Fitting a minibinder to a MarR-type protein

How can a small helical protein hold on to a surface that is part oily, part polar and fringed with positive charge? That is the problem posed by this site on an HTH marR-type domain-containing protein from Comamonadaceae, where valines and leucines lie among serines, glutamines and arginines. Every structure and binding outcome here comes from computation, not experiment.

Target: MPNPDSTVRQLAALEQCLQISASHARIQRVLDEELGTYHGLSYSDFILLTRLLRADNQRLQVSALVPTMGVQASAVVRQLLPLEKTGWLQRDTQPAADGKRYVRLRPAGMGRLNEATQTVQQACAALV

Starting binder, 63 residues: MPILTPRQQRQLDRLFASFLSNLAAIIRAYADSDDEEDLRREIEMLEDYYEQEYDSFMEEVAS

Here is the predicted structure of the unmutated complex.
Amino acid sequence: MPNPDSTVRQLAALEQCLQISASHARIQRVLDEELGTYHGLSYSDFILLTRLLRADNQRLQVSALVPTMGVQASAVVRQLLPLEKTGWLQRDTQPAADGKRYVRLRPAGMGRLNEATQTVQQACAALV
Amino acid sequence: MPILTPRQQRQLDRLFASFLSNLAAIIRAYADSDDEEDLRREIEMLEDYYEQEYDSFMEEVAS
């Protein structure tokens, strides 16, 4: 039989994970509806673009971006392609001066994100 | 290529399995599509991701 204190910690950790998951699902649903209605933008795209905006020089290697999204690498790759086609971000086709390839936020993407951020800020204030 | 510990070998095996799983997911998504250029671009991005992951792994091994 497992150590009772260890079992209690495991049950508490499970409950915390479930609560975080439920809170995230609620926030995602509300923000996705608001972003879709006013900006034609999904919650997931808003998060991805925001991570690029906040990164140094508004760029990230895909290896740095994928873990922040919390999904499989293939899902992020599939998300990036339409965003590249819209011109909101671009993928390096050649390594940068440091030898690395980046995904970069473009001015059109930044403009779209700035407009959407005002909507998200108001929605978040209503949720807290 | 440096000699890997059993733990490091398991890590490398998991990285390769992860690549194959994600590659399969991309290929399945295009099963009924004629868009070869989009497929190619998604595979290239996935390759870039796993090259970066492999490089990071090898730097850790060497440290």

Each mutant is built on the current lead and compared with it, beginning with the starting design. Substitutions are always in the binder, and the residues they contact belong to the target.

On the binder's second helix, Arg41 lies against target Leu81 and pairs with Glu84, while Tyr49 covers Val62, Ser63, Val66 and Ala73. Should R41Y+Y49S bind worse? Yes, far worse, by prediction. Neither new residue keeps a steady contact, and the binder docks differently. Losing the broad aromatic ring is a plausible cause, though the substitutions are not separated.

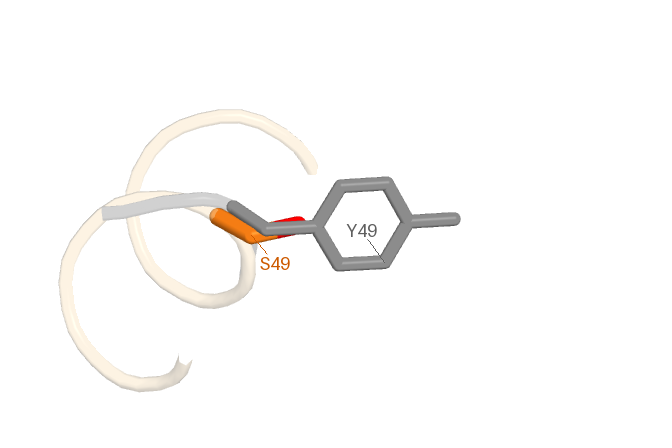
Y49S, with the old binder laid onto the new pose, the old side chain gray and the new one orange; target residues are blue in close-ups, but none is near enough here. Each close-up shows one of several predicted models, with close polar atoms joined by dashes; only those that persist from model to model count as bonds in the text.

Met45 rests on target Val77, Leu80, Leu81 and Arg91. Is M45I expected to be a stronger or weaker binder? Stronger, and it becomes the current lead. Ile45 reaches only Val77 and Arg91, but the binder's Ile26 now meets Val77 too. The shorter side chain may let the helices settle differently.

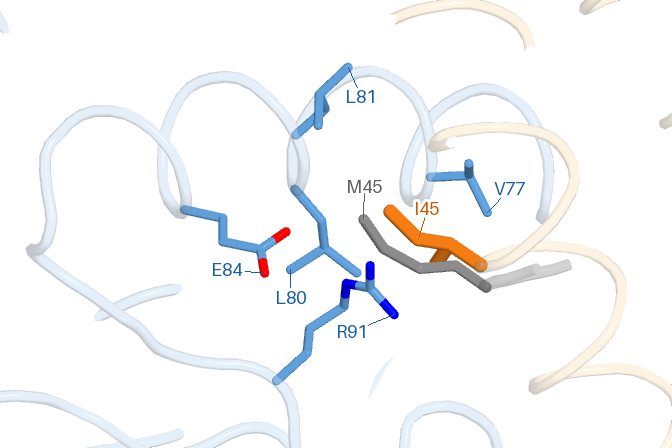
M45I beside target Val77, Leu80, Leu81, Glu84 and Arg91.

In this lead, Arg41 contacts Leu81 and Glu84 but sits near the positive Lys85, and Glu53 touches Ser63. Is R41A+E53M a better binder? Yes, it is predicted to be, and both substitutions carry forward. Ala41 still touches Leu81, and Met53 touches Ser63. Relief from charge repulsion may outweigh the lost salt bridge, although either change could be responsible.

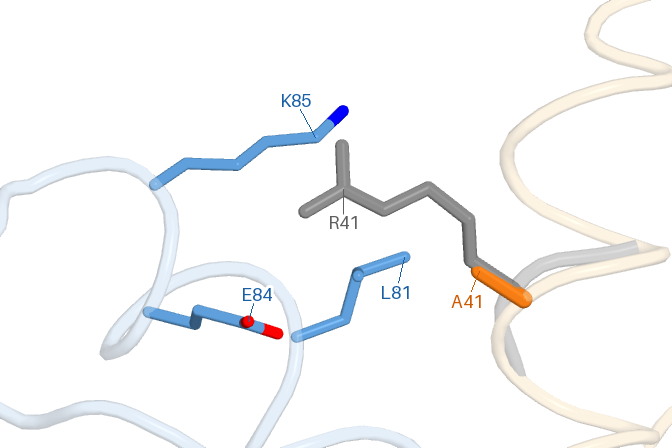
R41A beside target Leu81, Glu84 and Lys85.

The binder's Leu20 and Ala62 have no steady target contact, Ile45 meets Val77 and Arg91, and Met53 meets Ser63. Should L20P+I45M+M53S+A62S be avoided? No, it boosts predicted binding and takes over as the current lead. The restored Met45 regains Leu80 and Leu81, and the binder's Gln52 gains contact with Gln61, while Ala41 and Ser53 only graze the target. Positions 20 and 62 stay out of contact. Since isoleucine won earlier, methionine cannot simply be given the credit.

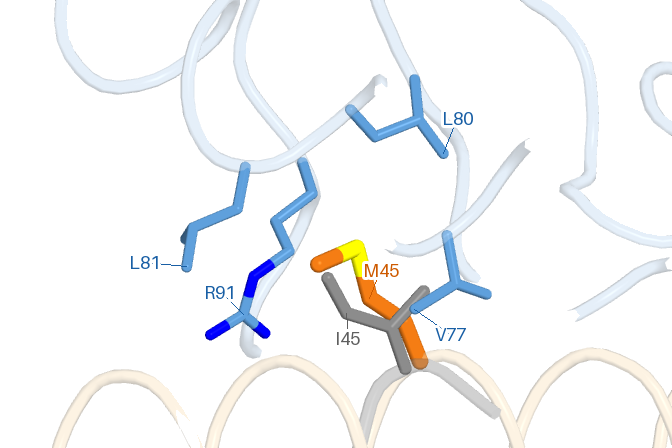
I45M beside target Val77, Leu80, Leu81 and Arg91.

Glu51 only brushes target Arg101. Does E51H leave binding intact? Yes, the computed binding is essentially untouched, and the lead stays. His51 makes no steady contact, suggesting that the glutamate contributes little.

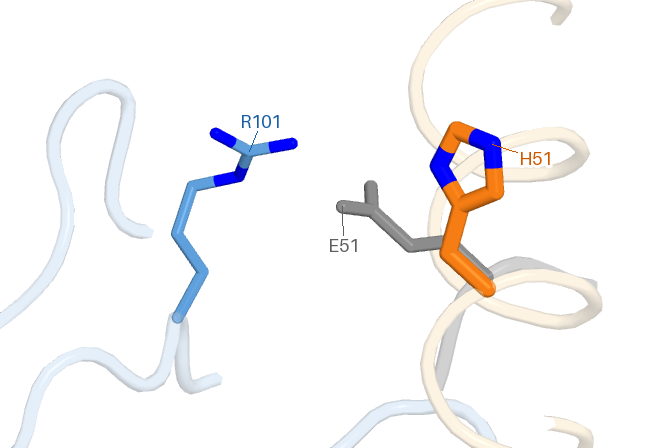
E51H near target Arg101.

Asn22, on the binder's first helix, hydrogen-bonds to Ser74 and the backbone of Ala73 and Ser74. Glu42 lies across Val77, Arg78 and Leu81, Asp48 pairs with Arg101, and Tyr49 covers the patch around Val66. Does N22H+E42V+D48E+Y49F improve affinity? No, predicted affinity drops sharply. No reliable docking emerges, so the damage cannot be traced to any one substitution.

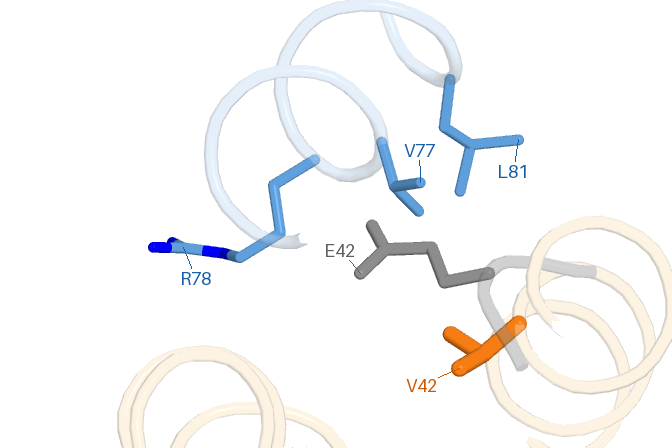
E42V, laid onto the earlier design's pose, beside target Val77, Arg78 and Leu81.

Ala25 sits just within reach of target Ser74. Should A25T bind worse than the lead? No, it is predicted to bind about the same. Thr25 settles against Ser74, but an extra contact here apparently adds little.

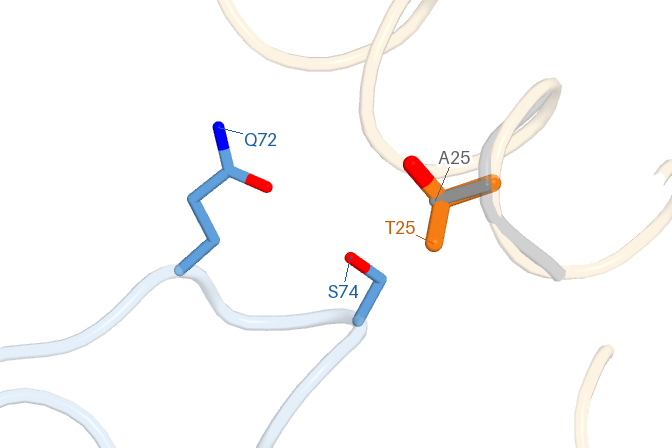
A25T near target Gln72 and Ser74.

Asn22 bonds to Ala73 and Ser74, Ala25 skims Ser74, Tyr30 skims Leu81, and Glu42 spans Val77, Arg78 and Leu81. Is N22L+A25S+Y30M+E42L stronger or weaker? Weaker, in the model. Leu22 lies against Gln72, Ala73 and Ser74 but cannot hydrogen-bond through its side chain. Ser25 gains a bond to Ser74, Met30 loses touch, and Leu42 keeps the glutamate's neighbors. Losing the asparagine's bonds, or the negative charge beside Arg78, may account for the decline.

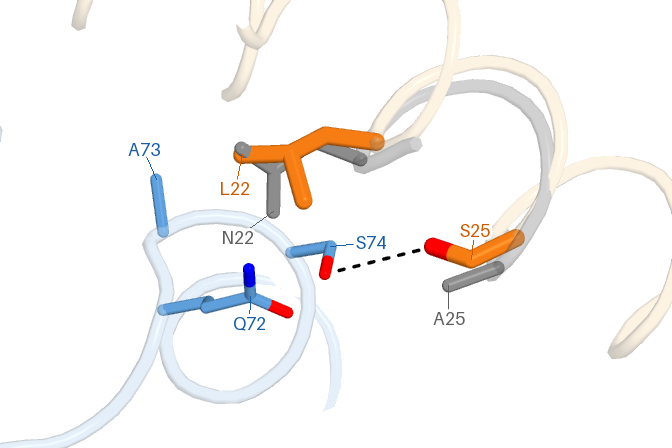
N22L and A25S beside target Gln72, Ala73 and Ser74.

Gln52 rests on Gln61 and hydrogen-bonds to the target backbone at Val62, Ser63 and Arg101. Is Q52D the better binder? No, it is predicted to be poorer. Asp52 bonds only to Gln61. Aspartate is shorter and has no amide to donate hydrogen bonds, which probably costs it the hold on the backbone.

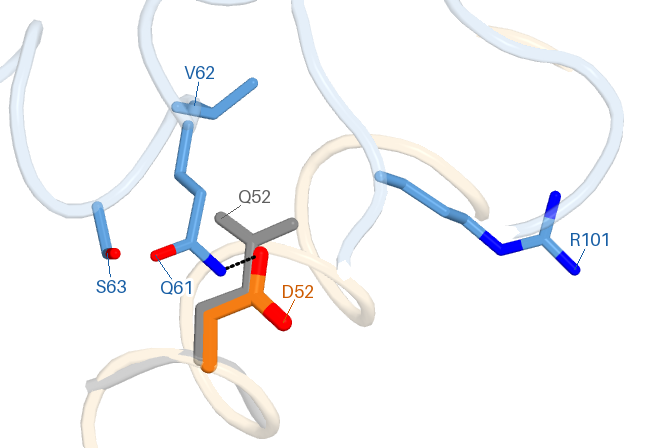
Q52D among target Gln61, Val62, Ser63 and Arg101.

Ala29 sits against target Arg78, and Ser53 grazes Ser63. Should A29L+S53N be avoided? Yes, predicted binding drops. Leu29 and Asn53 touch the same partners as before, so the contacts do not explain the loss.

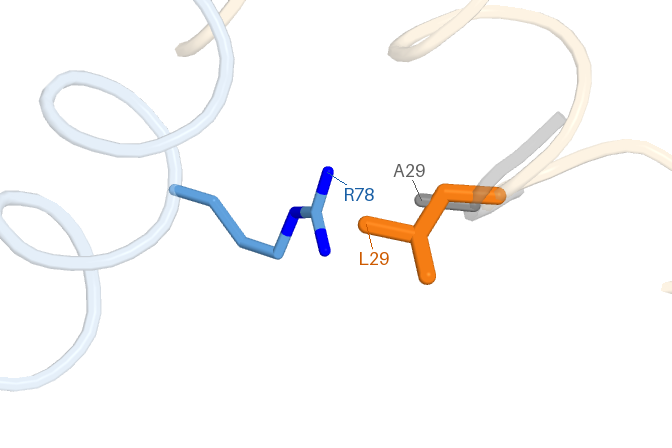
A29L beside target Arg78.

Asp48, within the second helix, forms a salt bridge with target Arg101. Does D48P leave binding intact? No, it severely impairs modelled binding, and no dependable pose is found. Proline removes the charge and lacks the backbone NH that a helix relies on, so it may also distort the helix carrying most of the interface.

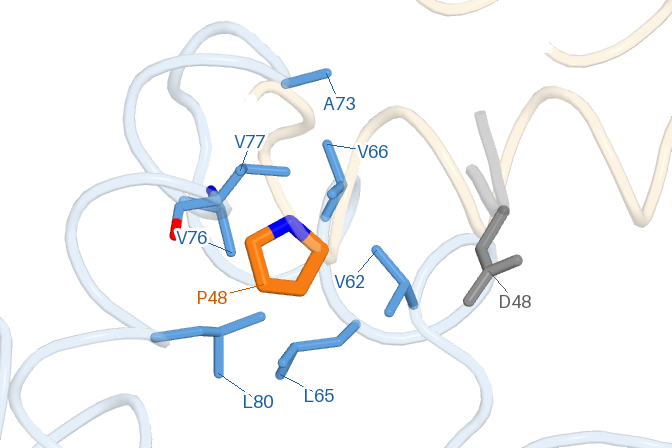
D48P, laid onto the earlier design's pose, with target residues including Val62, Val66, Val77 and Leu80.

Ala25 lightly touches Ser74, and Leu46 leans on Ala73. Does A25L+L46T improve affinity? No, computed affinity falls a long way. The binder shifts, leaving Leu25 without a steady partner and Thr46 just brushing Val77. A smaller, polar residue at 46 may weaken the nonpolar center, but Leu25 could share the blame.

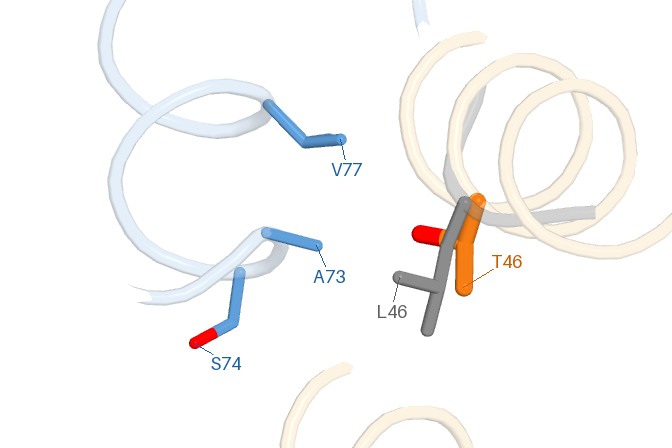
L46T near target Ala73, Ser74 and Val77.

Consider Ala25 again, at the edge of Ser74. Should A25Q bind worse? No, the prediction puts it about level with the lead, which stays. Gln25 merely grazes Gln72 and Ser74, as might be expected of a position on the rim.

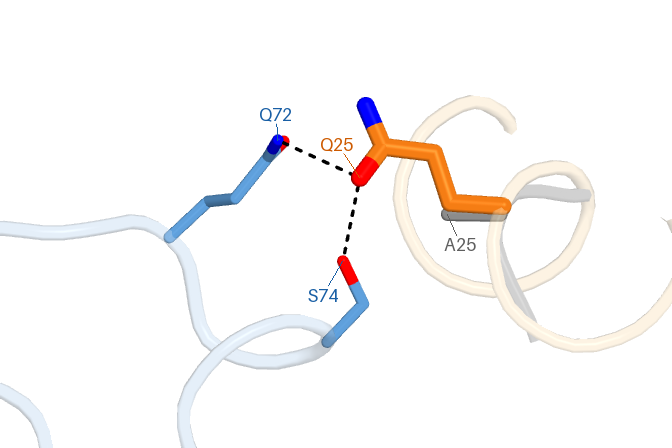
A25Q near target Gln72 and Ser74.

Glu44 pairs with target Arg91, Tyr49 covers the Val66 patch, Gln52 bonds to the target backbone, and Ser53 brushes Ser63. Is E44D+Y49F+Q52L+S53Q stronger or weaker? Much weaker, by prediction. Phe49 keeps the tyrosine's contacts and Gln53 still brushes Ser63, but Asp44 loses the salt bridge, Leu52 only rests on Ser63, and Asn22 no longer sits snugly on Ala73. The lost polar links are the likeliest cause, in keeping with Q52D.

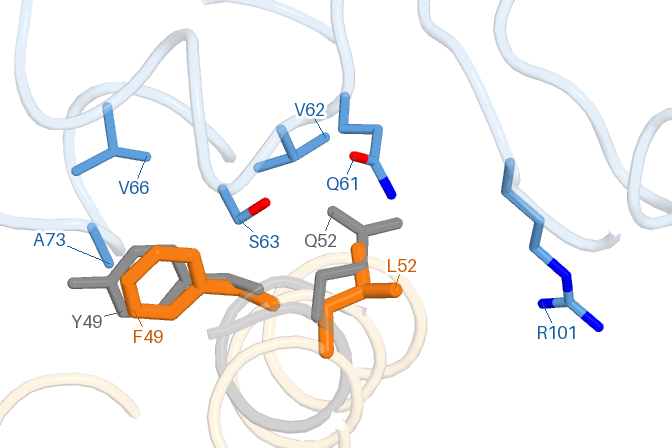
Y49F and Q52L among target Gln61, Val62, Ser63, Val66, Ala73 and Arg101.

Ala41 skims Leu81 and Arg91, Glu42 spans Val77, Arg78 and Leu81, Glu44 pairs with Arg91, and Glu51 skims Arg101. Is A41V+E42R+E44Q+E51M a better binder? No, it is predicted to be far poorer, with no trustworthy docking. Stripping away acids and adding an arginine plausibly sets the binder against this positively charged surface.

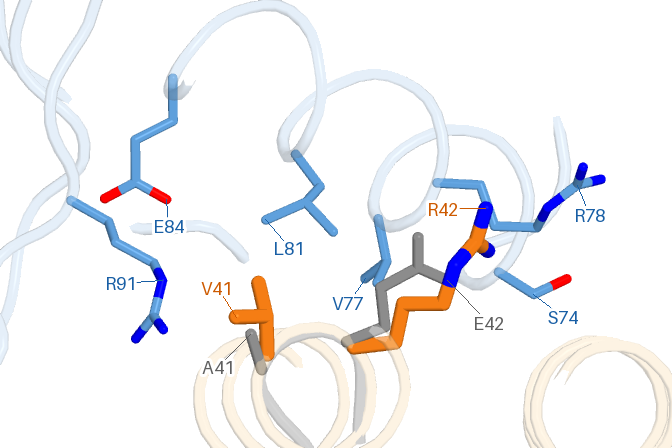
E42R and A41V, laid onto the earlier design's pose, near target Val77, Arg78, Leu81, Glu84 and Arg91.

Tyr30 and Ala41 both graze target Leu81, and Ala41 also grazes Arg91. Should Y30F+A41G be avoided? Yes, modelled binding drops. Phe30 still skims Leu81, and the backbone of Gly41 gains a hydrogen bond to Arg91. The contacts offer no clear explanation, though glycine may loosen the helix.

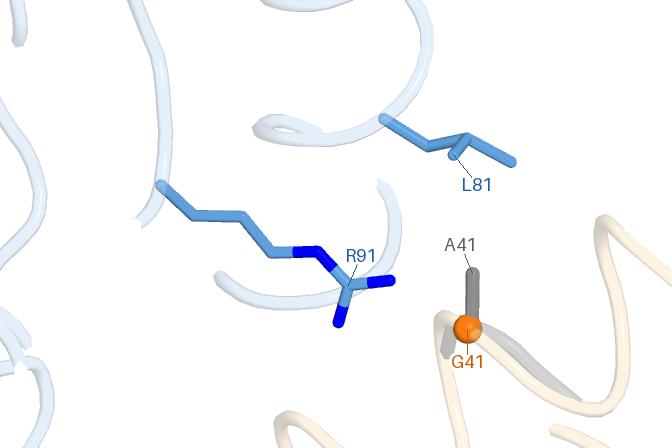
A41G near target Leu81 and Arg91.

The best design overall is therefore the lead produced by L20P+I45M+M53S+A62S. It differs from the start by L20P+R41A+E53S+A62S and is predicted to bind far better, with a confidently modelled interface.

Final binder: MPILTPRQQRQLDRLFASFPSNLAAIIRAYADSDDEEDLRAEIEMLEDYYEQSYDSFMEEVSS

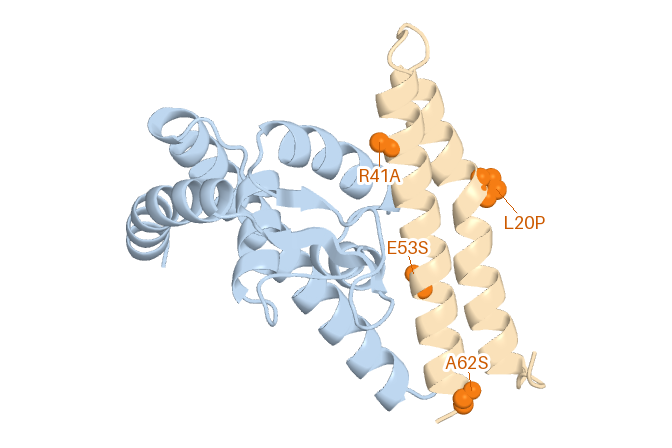
The final complex, with the target pale blue, the binder pale orange and side chains that differ from the start as orange spheres.

So what does this target want? The predictions favor a nonpolar center: methionine or isoleucine at binder position 45 and Ile26 against target Val77, Leu46 on Ala73, and an aromatic ring at 49 over Val62 and Val66. They favor amides on either side, with Asn22 bonding to Ala73 and Ser74, and Gln52 to the backbone of Val62, Ser63 and Arg101. Acids suit the positive rim, where Asp38 faces Lys85, Glu42 faces Arg78, Glu44 faces Arg91 and Asp48 faces Arg101. The best design keeps alanine at 29 and 41, while position 25 tolerates threonine or glutamine and 51 tolerates histidine.

The predictions most directly discourage proline at 48 and aspartate at 52. Less certainly, because the evidence comes from combined substitutions, they also discourage shrinking 46 or 49, replacing Asn22, putting glycine at 41, and bringing positive charge toward the target's arginines and lysine.